Edits to a nanobody designed against late expression factor 11

The target is late expression factor 11 from Alphabaculovirus, possibly a single domain of it: MWLFKYGSHNINVYYLNQYYFFKSDEIKLLGSKIKNLHKYRTMRTILNEHEHIDVDHVLVYLNCFTDTEDIQNFILTKVYDVILNKKTY

The starting nanobody, numbered sequentially rather than by an antibody scheme: QVQLQESGGGLVQAGGSLTLSCAVSGLTDDILSLGWFRQAPGKEREFVAAILLISGRTYYTDSVKGRFTISRDNAKNTVFLQMNSLKPEDTAVYYCAAADLYGGISAWDRGEADYWGQGTQVTVSS

All structures and binding outcomes here are computed predictions, with no experimental measurements behind them.

The first mutant is Y102I, which according to the structural model decreases binding relative to the starting design, our baseline. The binder's Y102, in CDR3, rests against T42 on a target helix. With isoleucine there, the complex cannot be placed reliably, so the new contacts are unknown. Both side chains are largely hydrophobic, which suggests that the reach or flat face of the ring matters.

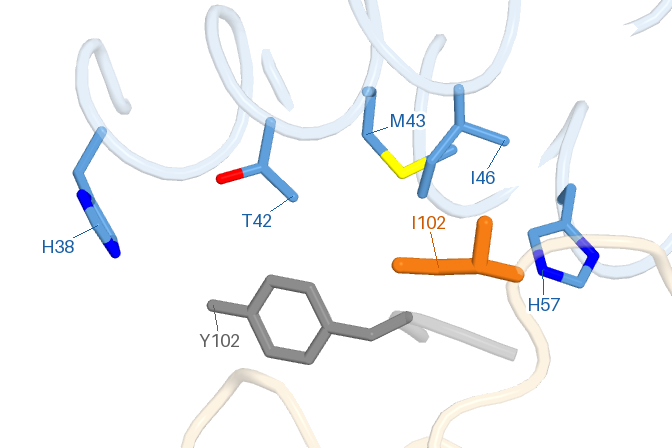
Y102I laid onto the baseline pose, with the old side chain in gray, the new one in orange, and target residues including T42, M43 and I46 in blue. Only one of the repeated predictions is pictured each time, with dashes for its possible hydrogen bonds; the discussion ignores those that don't recur across predictions.

The predicted effect of L101K on target engagement is a large drop from the baseline. L101, also in CDR3, lies against the target's K39 and M43, while its backbone hydrogen-bonds to H57. The mutant has no dependable pose, but the chemistry looks unfavorable: lysine brings a positive charge close to K39, at a spot where leucine offers a purely nonpolar surface.

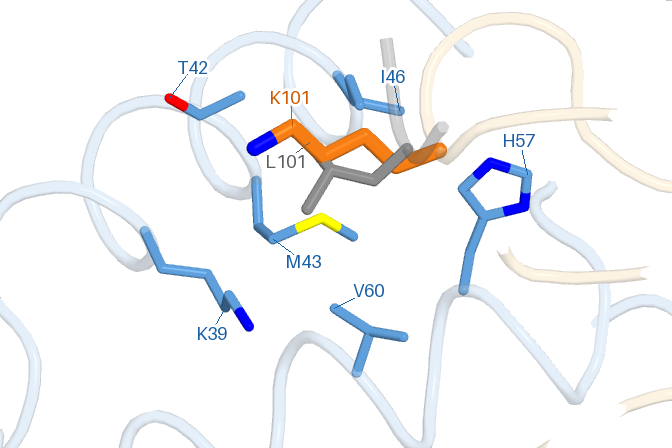
L101K among the target's K39, M43, I46 and H57.

For L52K, in CDR2, the computed outcome is essentially no change. The binder's L52 sits against the target's D56. Lysine keeps that contact and adds a salt bridge to the target's D54, while the binder's L32 loses its contact with D56. A positive charge suits this acidic patch, but the gain may be offset by lost packing or by the cost of stripping water from the charges. Leucine stays.

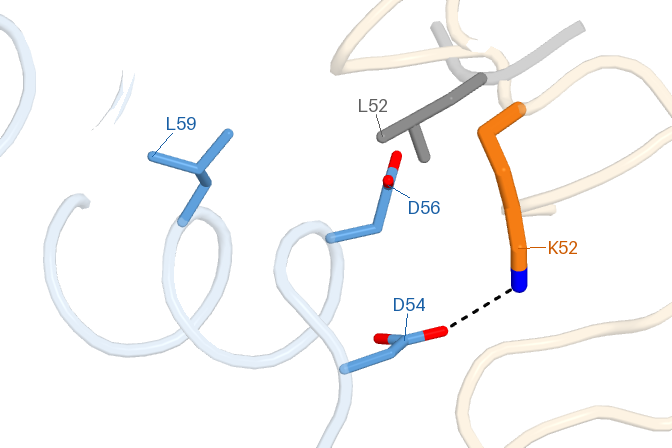
L52K beside the target's D54, D56 and L59.

D29F yields a binder that is expected to be looser than the baseline. D29, in CDR1, holds the target's K39 through a salt bridge and a backbone hydrogen bond. Phenylalanine cannot form the salt bridge, and the model settles on no clear arrangement for the mutant. Either the missing charge or the bulky ring could be responsible, and this edit alone cannot separate them.

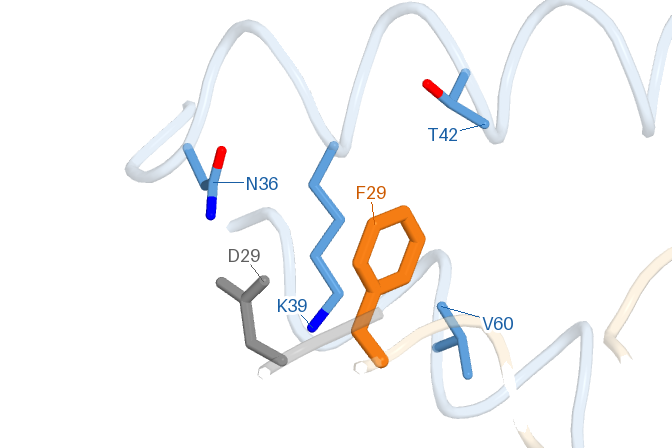
D29F near the target's N36, K39 and T42.

In terms of predicted binding, I54T is a long step backward. The binder's I54, in CDR2, nestles against L59 and V60, a hydrophobic patch on a target helix. Threonine keeps the branched shape but is smaller and carries a hydroxyl. Its position is too uncertain to interpret, though it would plausibly cover the patch less well and leave a polar group without a partner.

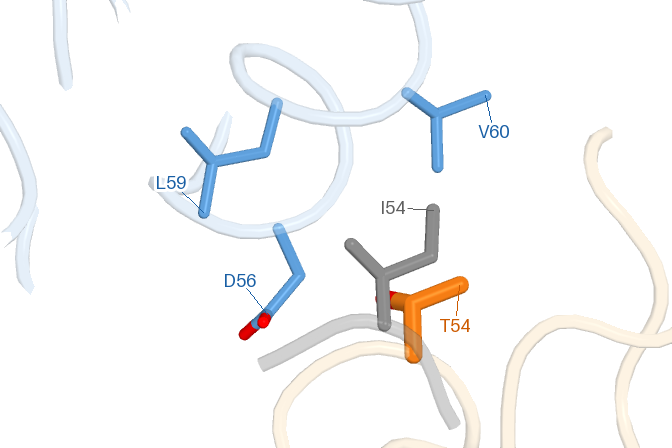
I54T with the target's D56, L59 and V60.

The binder bearing L101Q is predicted to stick to the target less well than the baseline does. Glutamine replaces the leucine that lies against the target's K39 and M43, and no trustworthy pose results. Since glutamine is neutral, charge repulsion cannot be the whole story at this position. A polar tip seems to be a poor substitute for leucine's hydrocarbon.

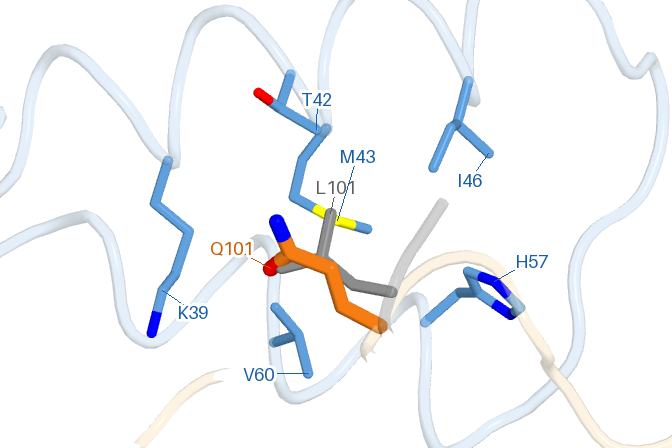
L101Q surrounded by the target's K39, T42, M43 and H57.

According to the model, L101Y also decreases binding. Tyrosine has plenty of nonpolar surface to offer the target's K39 and M43, but it is longer, flatter and more rigid than leucine, and ends in a hydroxyl. The mutant's contacts remain unresolved. My inference is that this site selects for size and shape as well as hydrophobicity.

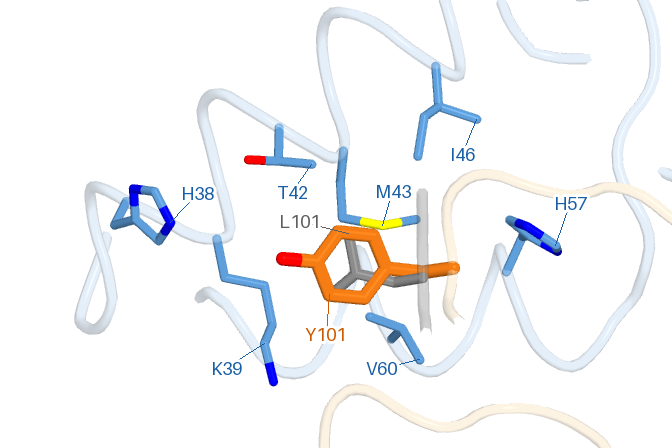
L101Y with the target's K39, M43, H57 and V60.

With S55N, computed target engagement is reduced. The binder's S55, in CDR2, only grazes the target's L59, and the asparagine mutant cannot be positioned with any certainty. So slight a contact does not explain the loss. The larger side chain may crowd the interface or alter the turn next to the binder's I54.

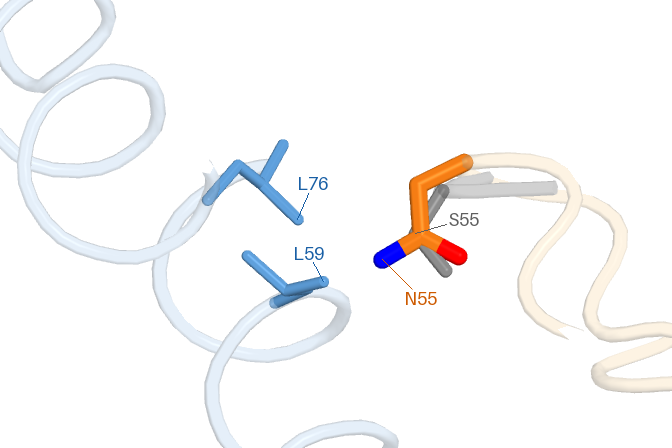
S55N laid onto the baseline pose, near the target's L59 and L76.

The predicted outcome of the double mutant L32V/S55N is a large loss. In the baseline, L32 of CDR1 leans on the target's D56, and S55 brushes L59. Neither replacement can be located reliably in the complex. The pair fares worse than S55N alone, which suggests that shortening L32 adds a cost, at least in this background, perhaps because valine cannot reach as far toward the target.

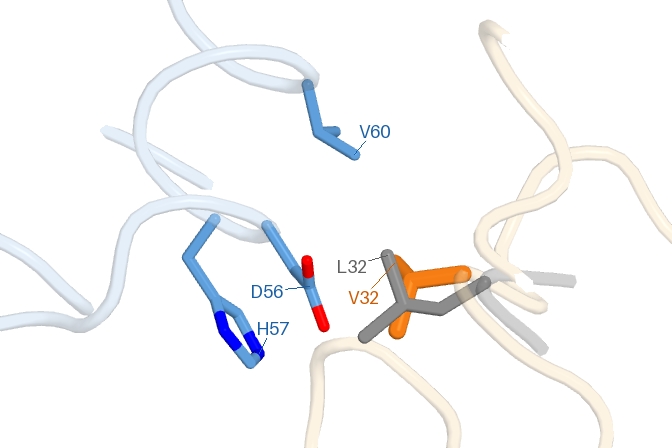
The L32V edit of the double mutant, with the target's D56, H57 and V60.

I105F yields a binder predicted to be about equivalent to the baseline. I105, in CDR3, touches the target's F21, I53 and D54. Phenylalanine retains F21 and D54 but gives up I53, and the backbone of the binder's G104 gains a hydrogen bond to the target's H57. This looks like an even trade at a site with room for either hydrophobic shape. The baseline keeps isoleucine.

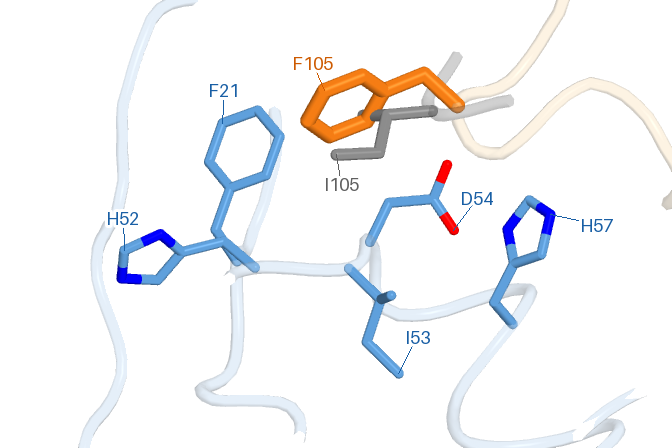
I105F against the target's F21, I53, D54 and H57.

As far as modelled binding goes, I105K is a step backward. One might expect lysine to pair with the target's D54, but the prediction offers no stable pose in which to check. Isoleucine also covers the target's F21 and I53, and phenylalanine is tolerated, so the likeliest reading is that nonpolar contact matters more here than a potential salt bridge.

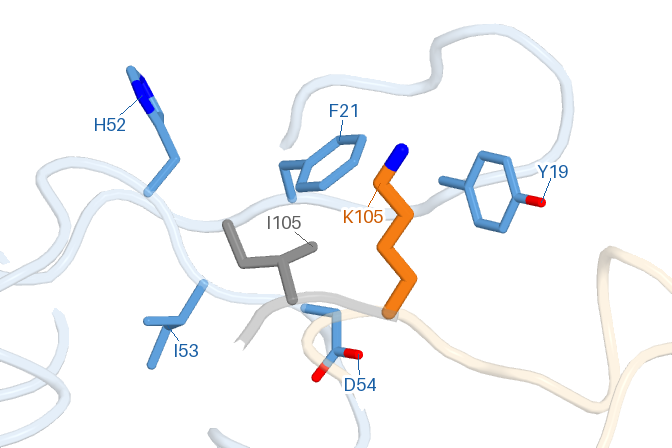
I105K near the target's Y19, F21, I53 and D54.

The binder bearing G104I is predicted to stick better than the baseline. G104, in CDR3, has no side chain and makes only glancing contact with the target's H57. Isoleucine reaches H50, I53 and H57, apparently filling a vacant space between the histidine rings and an aliphatic side chain. Other contacts adjust too: the binder's L101 trades M43 for I46, its I105 picks up Y19, and its I54 picks up D56. G104I becomes the new baseline.

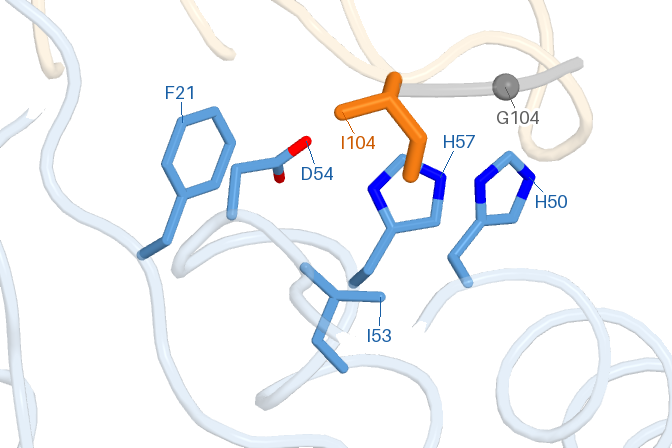
G104I among the target's H50, I53 and H57.

On this background, the model has L101N decreasing binding sharply. L101 now lies against the target's K39 and I46, still with its backbone hydrogen bond to H57. Asparagine is close to leucine in shape but polar, and leaves the binding arrangement undetermined. Taken with lysine, glutamine and tyrosine, this suggests that the site favors a medium-sized aliphatic side chain.

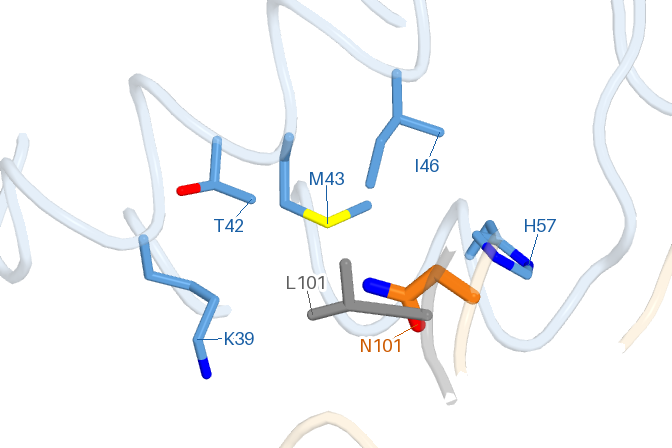
L101N laid onto the baseline pose, with the target's K39, M43, I46 and H57.

For Y59Q/I104R, predicted engagement falls below the baseline. In CDR2, Q59 keeps the tyrosine's contact with the target's Y19 and adds a hydrogen bond to it. R104 merely skims Y19, D54 and H57, where isoleucine was seated against H50, I53 and H57. The binder's L101 shifts from I46 back to M43, its I105 loses Y19 and D54, and its W108 gains L16. Disrupted CDR3 packing is a plausible cause, but neither edit is tested alone.

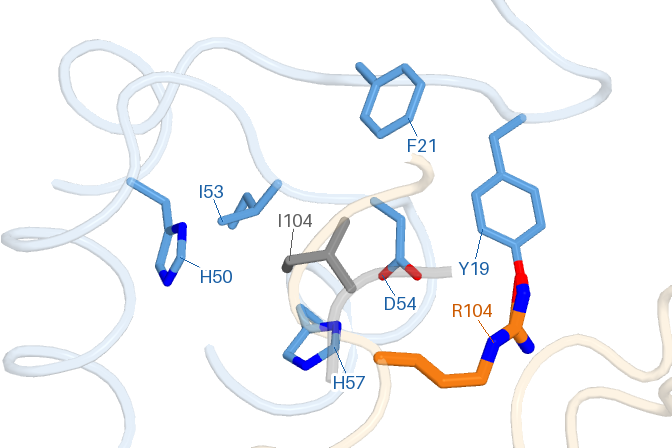
The I104R edit of the double mutant, with the target's Y19, H50, I53, D54 and H57.

The computed outcome of D29G/R57I is a large improvement, and both edits enter the baseline. By this stage the binder's D29 only brushes the target's K39, and glycine makes no lasting contact. In CDR2, R57 lies along the target's Y20 and Y80, whereas I57 meets I83, and the backbone of the binder's S55 gains a hydrogen bond to Y80. A compact hydrophobic residue may suit this aromatic and aliphatic surface better than arginine, while glycine may let CDR1 relax. The gain cannot be assigned to either alone. It does show that position 29 can do without its charge in this setting.

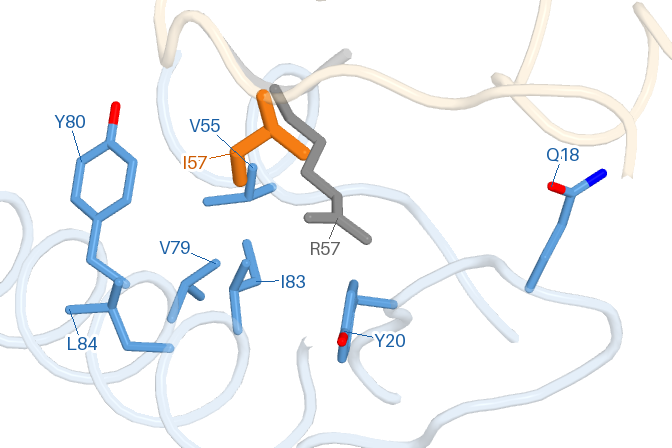
The R57I edit of the double mutant, with the target's Y20, V79, Y80 and I83.

I57Y yields a much looser binder in the prediction. The binder's I57 contacts the target's I83, and tyrosine reaches both I83 and Y80. Over in CDR3, I105 gains the target's F21 while I104 loses I53. These changes do not readily account for so large a drop, though the bigger ring may nudge the binder out of its preferred seating. Isoleucine stays.

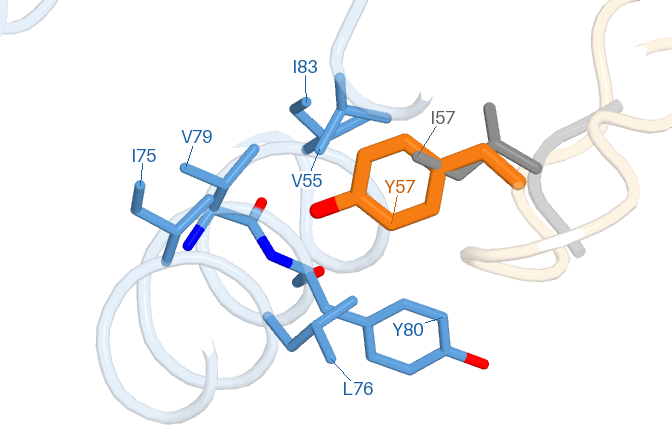
I57Y beside the target's V79, Y80 and I83.

In terms of expected binding, G56A is an improvement over the baseline, and it is kept. G56, in CDR2, has only a fleeting contact with the target's Y80, and alanine has no persistent contact at all. Direct packing therefore does not explain the gain. Alanine restricts the backbone more than glycine, so it may steady the loop between the binder's S55 and I57.

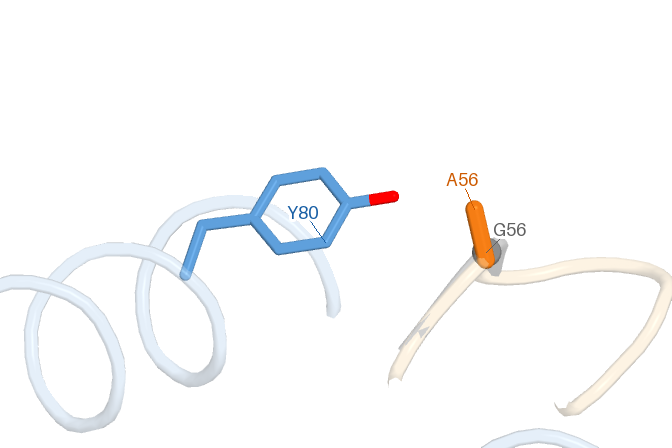
G56A near the target's Y80.

The best design overall carries D29G/G56A/R57I/G104I. It is predicted to bind far better than the starting nanobody, and its interface is modelled with confidence.

Its sequence is: QVQLQESGGGLVQAGGSLTLSCAVSGLTGDILSLGWFRQAPGKEREFVAAILLISAITYYTDSVKGRFTISRDNAKNTVFLQMNSLKPEDTAVYYCAAADLYGIISAWDRGEADYWGQGTQVTVSS

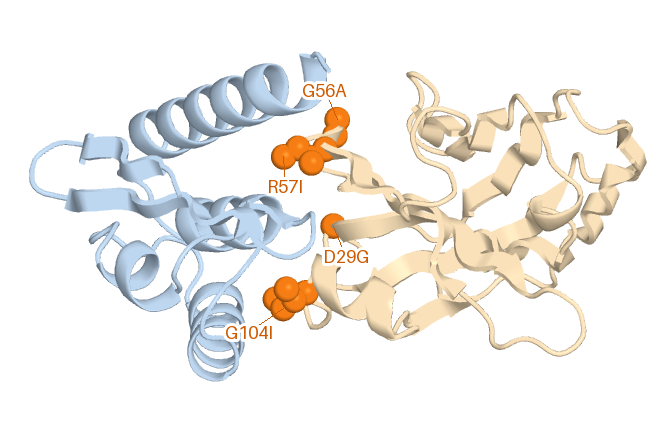
The whole final complex, with the target in pale blue, the binder in pale orange and the side chains that differ from the start as orange spheres.

What the predictions favor against this target is well-fitted hydrophobic side chains around a polar center. In CDR3, they favor leucine at 101 against the target's K39 and I46, tyrosine at 102 against T42 and I46, and isoleucine at 104 against H50, I53 and H57. Position 105, near the target's Y19 and D54, accepts isoleucine or, on the starting background, phenylalanine. In CDR2, they favor isoleucine at 54 against the target's L59, the small residues serine and alanine at 55 and 56, and isoleucine rather than tyrosine at 57, against Y80 and I83. In CDR1, leucine at 32 ends up against the target's H57 and V60.

The polar center is served largely by the binder's backbone. In the final model, binder residues 53 to 55 hydrogen-bond through their main chain to the target's D56, helped by the S55 side chain, while the backbones of L101 and I105 bond to H57 and D54 respectively. Around the edges, the binder's D30 forms a salt bridge to K39, and its Y59, S106 and D109 gather on the target's Y19, though none of these is tested by a single edit.

The predictions argue against polar or charged side chains at binder positions 54, 101 and 105, large rings at 29, 57 and 101, asparagine at 55, isoleucine at 102, and probably a shorter residue at 32. Adding lysine near the target's acidic residues brings no predicted gain, even where a salt bridge forms. The better prospects appear to be filling vacant space with an aliphatic side chain of the right size and preserving the loop shapes that carry the backbone hydrogen bonds.